The starting design is a 64-residue minibinder directed at a siderophore-interacting protein C-terminal domain-containing protein.

Target sequence: MYVIASDSTVVSRAAGRVLIAGTEANLDEVRAVVATLGDRARGQIFVEVPDAGHIDPIATPERVTVTWLTRDTRSGEMGTGLACAPGQALGRAIRAWVGEMSTGVSEIDGDDVCVWIGRDVPNDYVLV

Starting binder sequence: MIKSIIITARRGGRVIEHRFPRDYPFPSLSSISPEERERALAKFVRFFIRMNDLDDSWEVEVEV

The predicted pose of the binder on its target:
């Protein structure tokens, strides 16, 4: 289950985990949201960019991982040989994380995840 | 103790590597049974494979 806070730079969480996702168009907002995280925050940041030249590192808490998703190096539609369209790599990553990582391994992990997805992210690739 | 989790996929000269902090996103990882830990590592591997849309042509390794 996703909680989308496209107009907010604050991610509310009690003791849970975060998923922060955006493209190069959202990078300033992503930085602002990350700045609200405490040192004990846990979770994942995905930033989809056209290519490696658009990577602009983000300072994060130790237990928050940033993964840069370069469209030019990732497969788009299967069987076409085309690179990813905008939002395609990001949607793939979001679905994979929610499917595997959003639930805990034991009862003490909990299942609370606060999700922030950038306003310009194409909904077709994110919504299920 | 697990300090970080590194997952690497290789195919020919191509390499994809992701590093995850030990207690991300499972704070229990350092305190659970070996069987539960193996299941947690499998989740990391499946996430990595799905996120990168990898097929059987990639050789995937996990380092803890």
């Amino acid at each position: 289950m996703y909680v989308i806070a496209s107009d907010s730079t604050v991610v509310s969480r009690a003791a849970g985990r975060v998923l922060i996702a955006g493209t190069e168009a959202n990078l300033d907002e992503v930085r602002a949201v990350v700045a609200t995280l405490g040192d004990r925050a846990r979770g994942q940041i995905f930033v989809e960019v056209p290519d490696a030249g658009h990577i602009d590192p983000i300072a994060t808490p130790e237990r928050v991982t940033v993964t840069w998703l370069t469209r030019d190096t990732r497969s788009g539609e299967m069987g076409t040989g085309l690179a990813c369209a905008p939002g395609q790599a990001l949607g793939r990553a979001i679905r994979a994380w929610v499917g595997e990582m959003s639930t805990g391994v034991s009862e003490i992990d909990g299942d609370d995840v606060c999700v922030w997805i950038g306003r310009d992210v194409p909904n077709d690739y994110v919504l299920v | 103790m697990i300090k970080s989790i590194i997952i690497t996929a290789r195919r020919g000269g191509r390499v994809i590597e992701h590093r995850f902090p030990r207690d991300y996103p499972f704070p229990s990882l350092s305190s659970i049974s070996p069987e539960e830990r193996e299941r947690a590592l499998a989740k990391f591997v499946r996430f990595f494979i799905r996120m990168n849309d990898l097929d059987d042509s990639w050789e995937v390794e996990v380092e803890v």

The binder lays its first helix against a target helix carrying A96, W97, E100 and M101. Its second strand and the following loop reach the target's strands around R42, Q44 and T67, and the target loop around V105. All structures and binding outcomes here come from computational prediction, not from measurement. Each design is compared with the best so far, the incumbent, and mutations always refer to the binder.

The first mutation, P27G, removes a loop proline that rests against target R42 and D109. The design ranks about the same as the start and is not kept. Glycine only grazes R42, and binder S28 loses its hydrogen bonds to target S106 and D109, so these contacts appear dispensable.

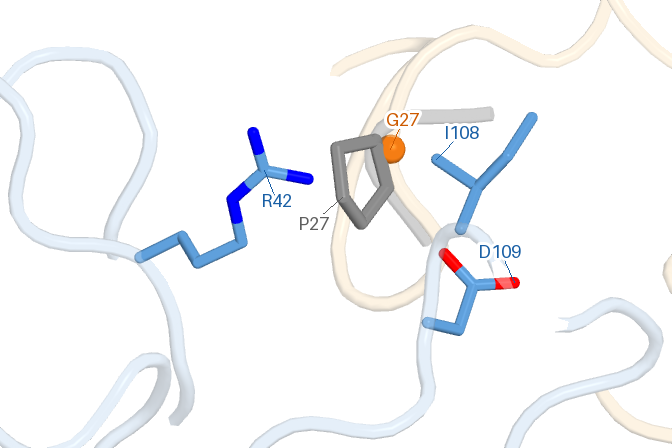
P27G near target R42, I108 and D109, with the old side chain in gray, the new one in orange and target residues in blue. In every panel, a dashed line is a polar contact in that particular model; the text goes by what most predictions agree on, which may be fewer bonds.

M1G trims the N-terminal methionine, which has no steady contact with the target. This design ranks better and becomes the incumbent. Glycine makes no steady contact either, and binder D23 loses a salt bridge to target R63, so the contacts do not explain the gain.

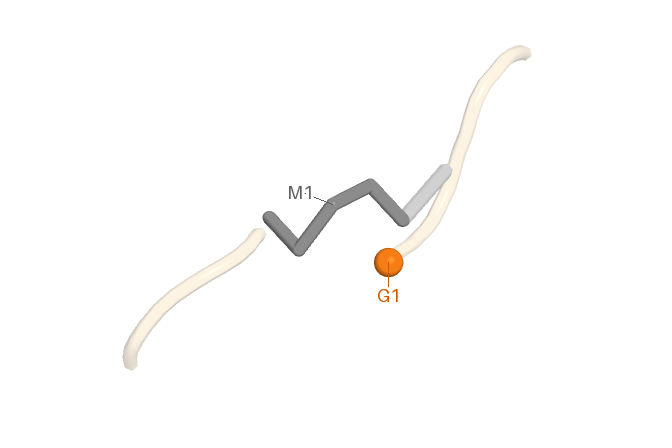
M1G, with no target residue close enough to draw.

K43R alters a helix lysine that hydrogen-bonds to target T103 and the backbone of E100 and lies against V105. Predicted binding is essentially unchanged, and lysine stays. Arginine keeps those bonds and adds the T103 backbone but leaves V105, apparently an even trade.

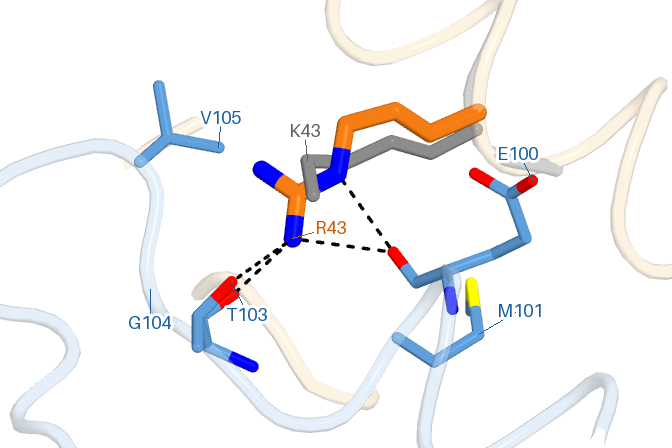
K43R beside target E100, T103 and V105.

R22N/D23G/F26W/P27G remodels the binder loop. R22 has no steady contact, D23 bonds through its backbone to target R42, F26 lies on target M101, G104, V105 and D109, and P27 meets R42 and D109. The combination is predicted to bind more tightly, and all four mutations are carried forward. N22, G23 and G27 hardly reach the target, whereas W26 lies against M101, T103, G104 and D109 and hydrogen-bonds to R42 and the backbone of M101 and T103. Tryptophan offers a ring NH that phenylalanine lacks, although this design alone cannot assign the credit.

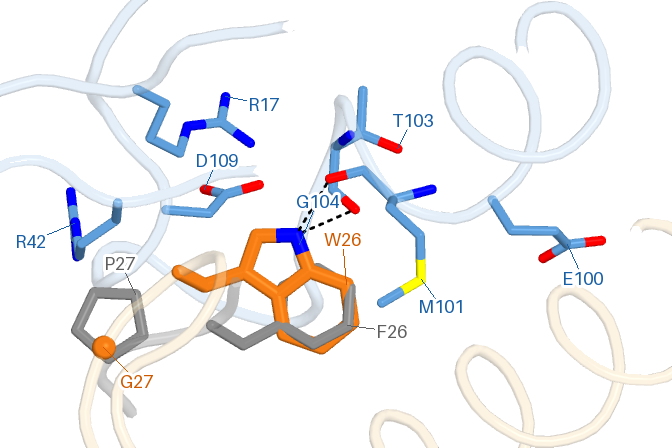
F26W and P27G near target R42, M101, T103 and D109.

Y24N replaces a loop tyrosine that covers target G43, Q44 and T65 and hydrogen-bonds to Q44 and W97. The mutation is computed to be unfavorable. Asparagine bonds instead to T65 and the G43 backbone, while binder W26 loses part of its hold on the target. A short amide probably cannot replace a ring that both fills space and carries a hydroxyl toward W97.

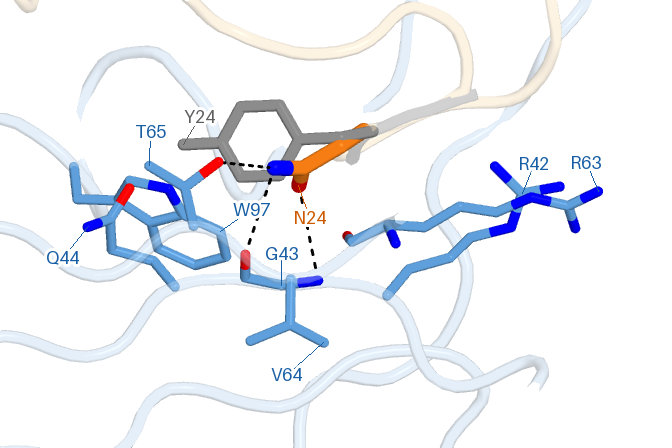
Y24N among target G43, Q44, T65 and W97.

Next comes G27A/I32A/R46N/F47M. Binder G27 and I32 only brush the target, but R46 forms a salt bridge with target E100, and F47 sits among target F46, A96, W97, E100 and M101. The design ranks far worse. The binder shifts, N46 has no salt bridge, M47 misses target F46, and binder Y24 leaves target Q44. Losing the charge and the ring plausibly loosens the helix, though the effects cannot be separated.

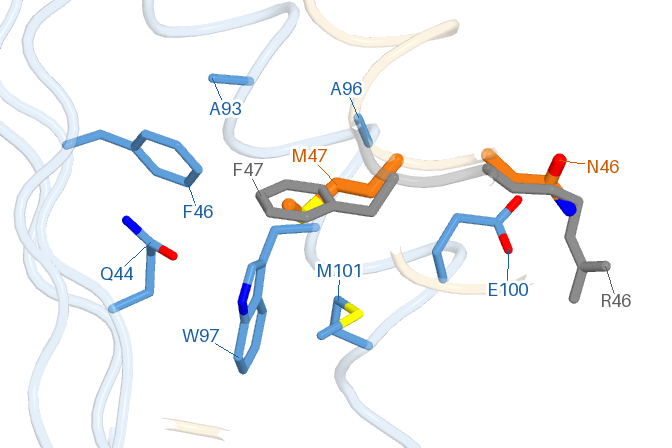
F47M and R46N facing target F46, W97, E100 and M101.

In S31I/I32Y/E36V/K43N, binder S31 has no steady contact, I32 and E36 skim target V105 and S106, and K43 bonds to the target backbone at E100 and T103. Binding is predicted to be much weaker, and no reliable placement of the binder emerges. Asparagine may be too short to do the lysine's job, but any of the four could be responsible.

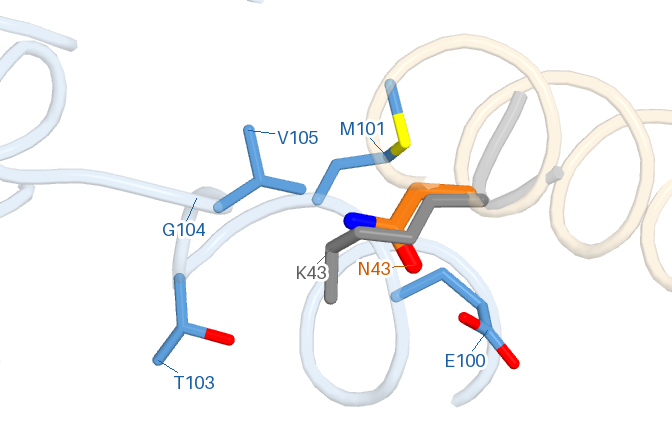
K43N overlaid on the earlier pose, near target E100, T103 and G104.

N22S changes a loop residue that only grazes target R63. The result ranks far worse than the incumbent. Serine grazes R63 too, and the small changes elsewhere hardly account for the drop. Asparagine may help shape the binder's loop.

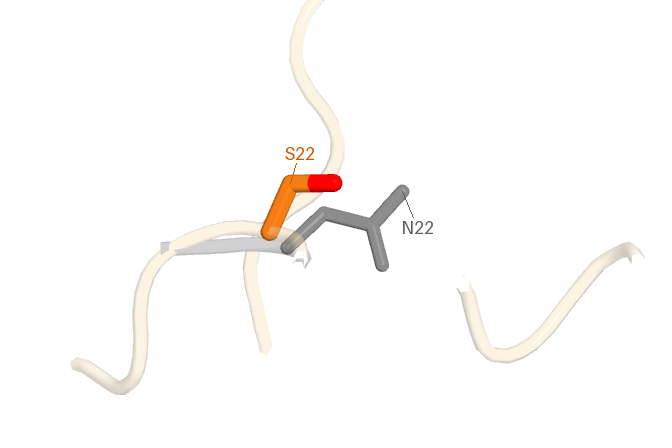
N22S, with no target residue within drawing range.

N22Q/G23A/Y24F/F44D alters two residues at the margin of the interface, along with Y24, bonded to target Q44 and W97, and F44, which rests on target M101. The set is computed to be strongly unfavorable. Positions 22 to 24 lose all steady contact, and D44 scarcely reaches M101. Removing the tyrosine hydroxyl and placing a charge beside a hydrophobic methionine are both plausible causes.

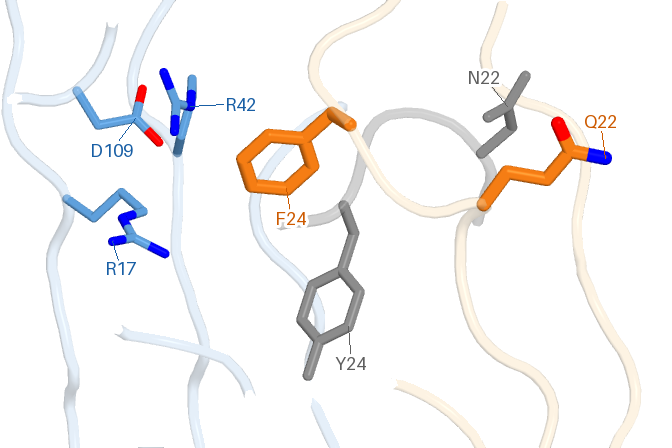
Y24F and N22Q, with the old binder overlaid on the new pose, near target R17, R42 and D109.

W26F restores the original residue where tryptophan bonds to target R42 and the backbone of M101 and T103. This design is predicted to bind more weakly. Phenylalanine still lies on target M101 and G104 and touches V105, but the hydrogen bonds at this position disappear. The single reversal shows that tryptophan contributes in the remodeled loop, probably through its larger ring and its NH donor.

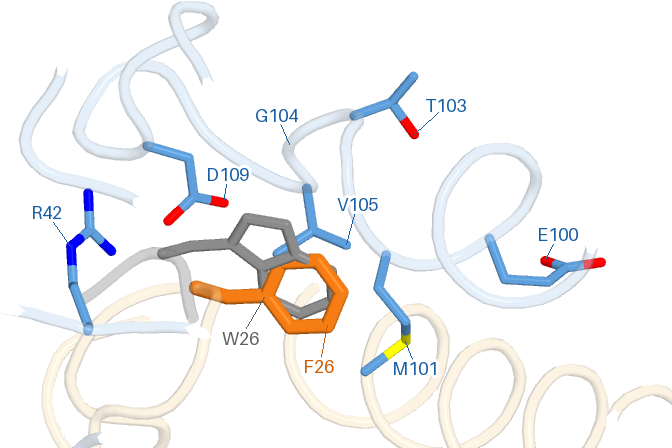
W26F beside target R42, M101, T103 and G104.

R50S shortens a helix arginine that lies over target A96 and pairs with E100. The ranking is far worse, with the binder's position left uncertain. Serine has neither the reach nor the charge for that salt bridge, which likely helps anchor the helix.

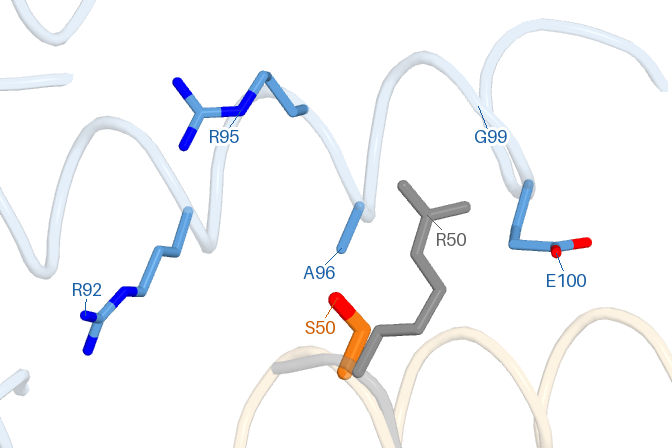
R50S overlaid on the earlier pose, near target R95, A96 and E100.

G23D/K43R/F44M/R50Y changes a glycine skimming target R42 and R63, the lysine bonded to the target backbone, the phenylalanine on M101 and the arginine paired with E100. Much weaker binding is predicted. D23 gains a salt bridge to target R63, R43 keeps the backbone bonds and M44 still meets M101, but Y50 rests on R95 and A96 without pairing with E100. That loss fits the R50S result, although it is not isolated here.

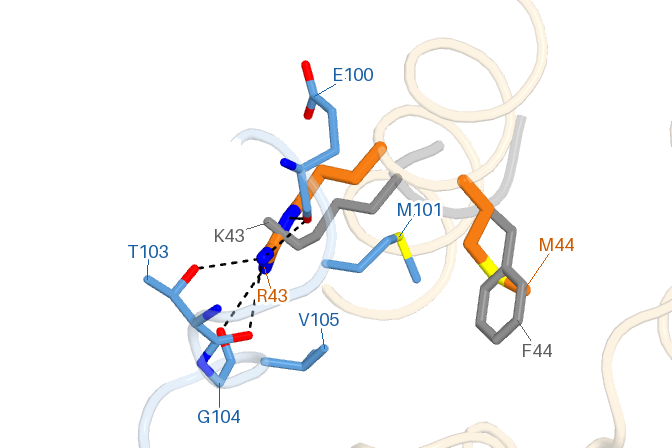
K43R and F44M near target E100, M101 and T103.

F44Y adds a hydroxyl to the helix ring that lies on target M101. The mutation is computed to be favorable and joins the incumbent. Tyrosine keeps that contact and makes no hydrogen bond to the target. Elsewhere, binder Y24, W26 and I32 gain contact with target M101, I108 and E107, respectively, so the benefit may come indirectly from reseating the loop.

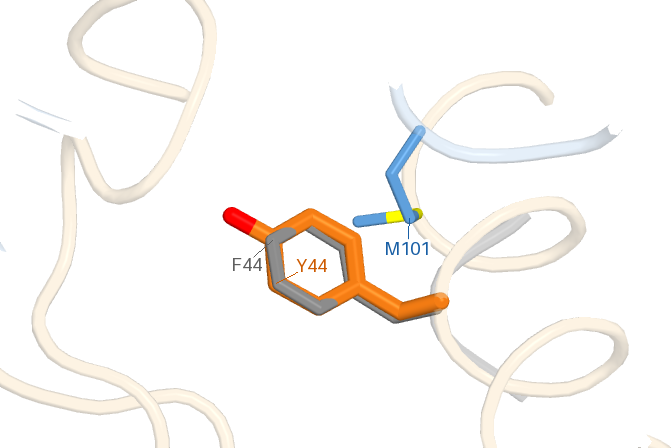
F44Y against target M101.

K43R is tried on this new background, where lysine bonds to target T103 and the backbone of E100 and T103, and touches G104. This time it ranks worse. Arginine adds a bond to the G104 backbone, but binder W26 loses contact with T103 and binder E36 lets go of target S106. The bulkier group may disturb its neighbors, a cost that seems to depend on the surrounding sequence.

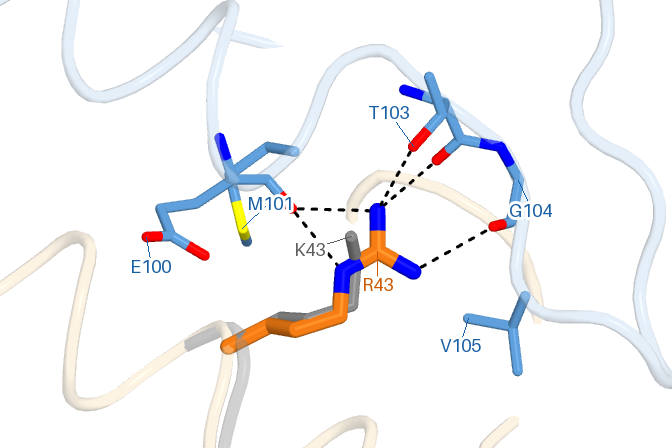
K43R beside target E100, T103 and G104.

Y24N is also revisited, with the tyrosine now touching target M101 as well as bonding to Q44 and W97. Again the design is predicted to bind more weakly. Asparagine turns to target G43, R63 and T65, and binder W26 loses its bond to the M101 backbone. The repeated pattern suggests that the tyrosine also helps position the tryptophan.

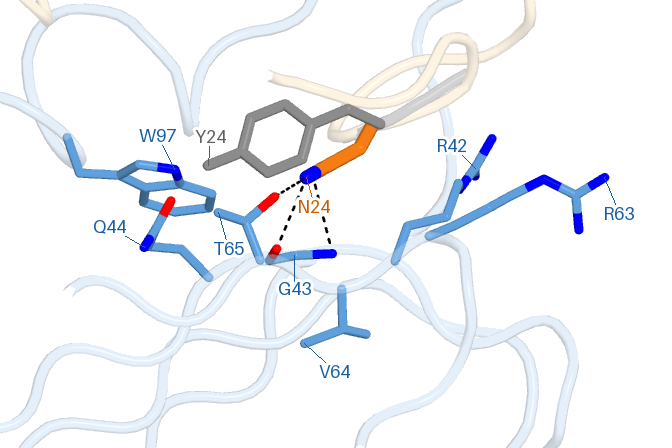
Y24N near target G43, Q44, R63, T65 and W97.

H18K changes a strand histidine that lightly touches target T67. The design ranks far worse. Lysine gains a hydrogen bond to T67, while binder P21 and E36 lose contact with target R63 and S106. These changes do not clearly explain so large a loss.

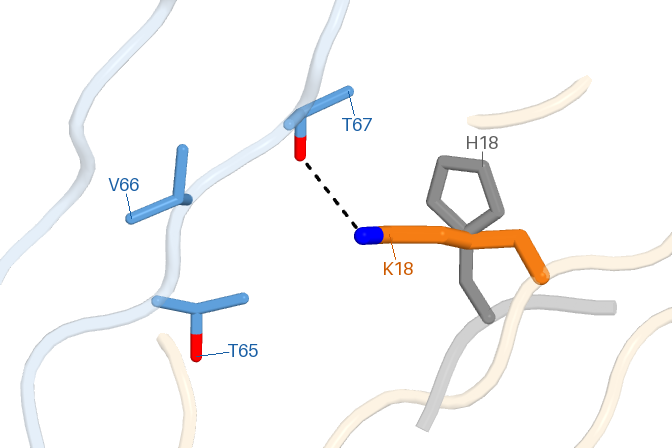
H18K beside target T65, V66 and T67.

M51N replaces a helix methionine that nestles against target F46, T67 and A93 and bonds through its backbone to R74. It is computed to be highly unfavorable, and the binder has no dependable pose. A short polar side chain probably leaves this largely hydrophobic patch poorly covered.

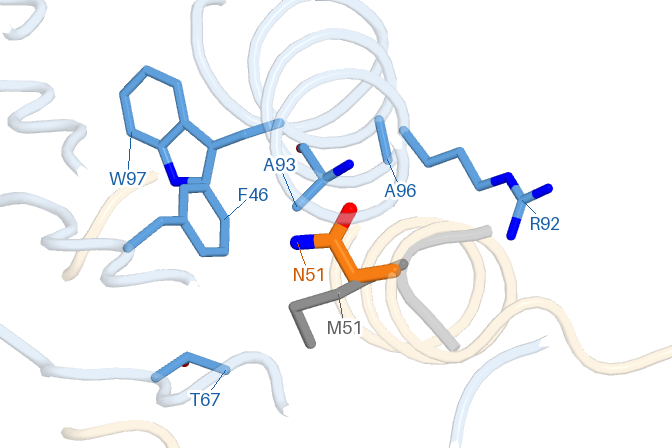
M51N overlaid on the earlier pose, near target F46, T67 and A93.

R39F puts a ring in place of a helix arginine that just brushes target V105. Predicted binding is much weaker. Phenylalanine does settle on V105, but binder E36 loses contacts with target S106 and E107, and binder K43 leaves target G104. The new contact may come at the expense of the fit along this target loop.

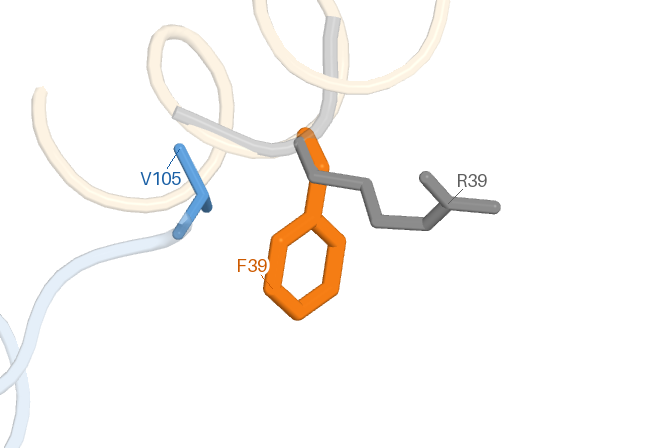
R39F next to target V105.

G23D restores the starting aspartate where glycine bonds through its backbone to target R42. The design ranks far worse. Aspartate keeps that bond and adds a salt bridge to target R63, so the contacts give no reason for the loss. The remodeled loop may need a backbone conformation that glycine adopts more easily.

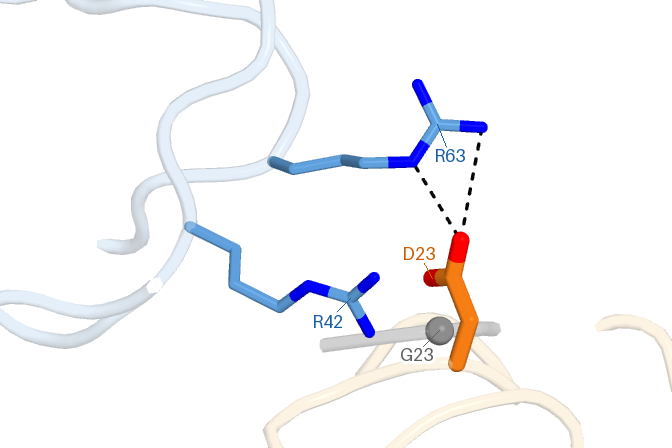
G23D near target R42 and R63.

The best design carries M1G/R22N/D23G/F26W/P27G/F44Y. It ranks far better than the start, and its interface is predicted with confidence.

Final binder sequence: GIKSIIITARRGGRVIEHRFPNGYPWGSLSSISPEERERALAKYVRFFIRMNDLDDSWEVEVEV

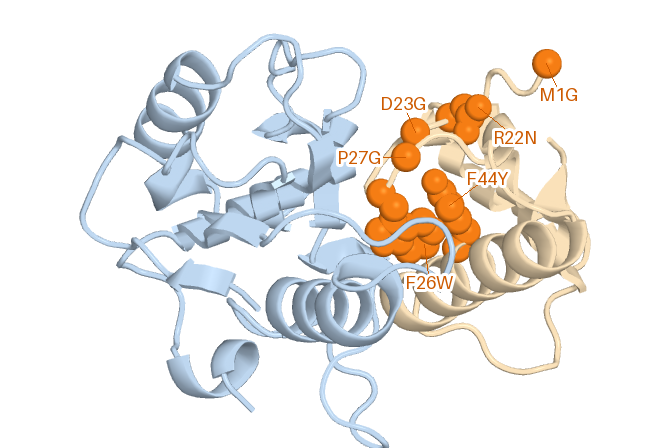
The final complex, with the target in pale blue, the binder in pale orange and side chains that differ from the start as orange spheres.

For this target, the predictions favor a binder that surrounds M101 with aromatic rings and meets the nearby polar groups. In the binder loop, that means tyrosine at 24 to reach target Q44 and W97, and tryptophan at 26 to bond to the target backbone, preceded by asparagine at 22 and glycine at 23. On the binder helix, they favor tyrosine at 44, methionine at 51 against target F46 and A93, arginine at 50 to pair with target E100, and lysine at 43 for the backbone around target T103. Binder R46 and F47 also appear worth keeping, though they were only changed together with other residues.

The predictions disfavor short polar replacements at binder positions 24, 50 and 51. They also warn against judging a mutation by one added contact: K18, F39 and D23 each gain an interaction with the target, yet each is predicted to bind much more weakly.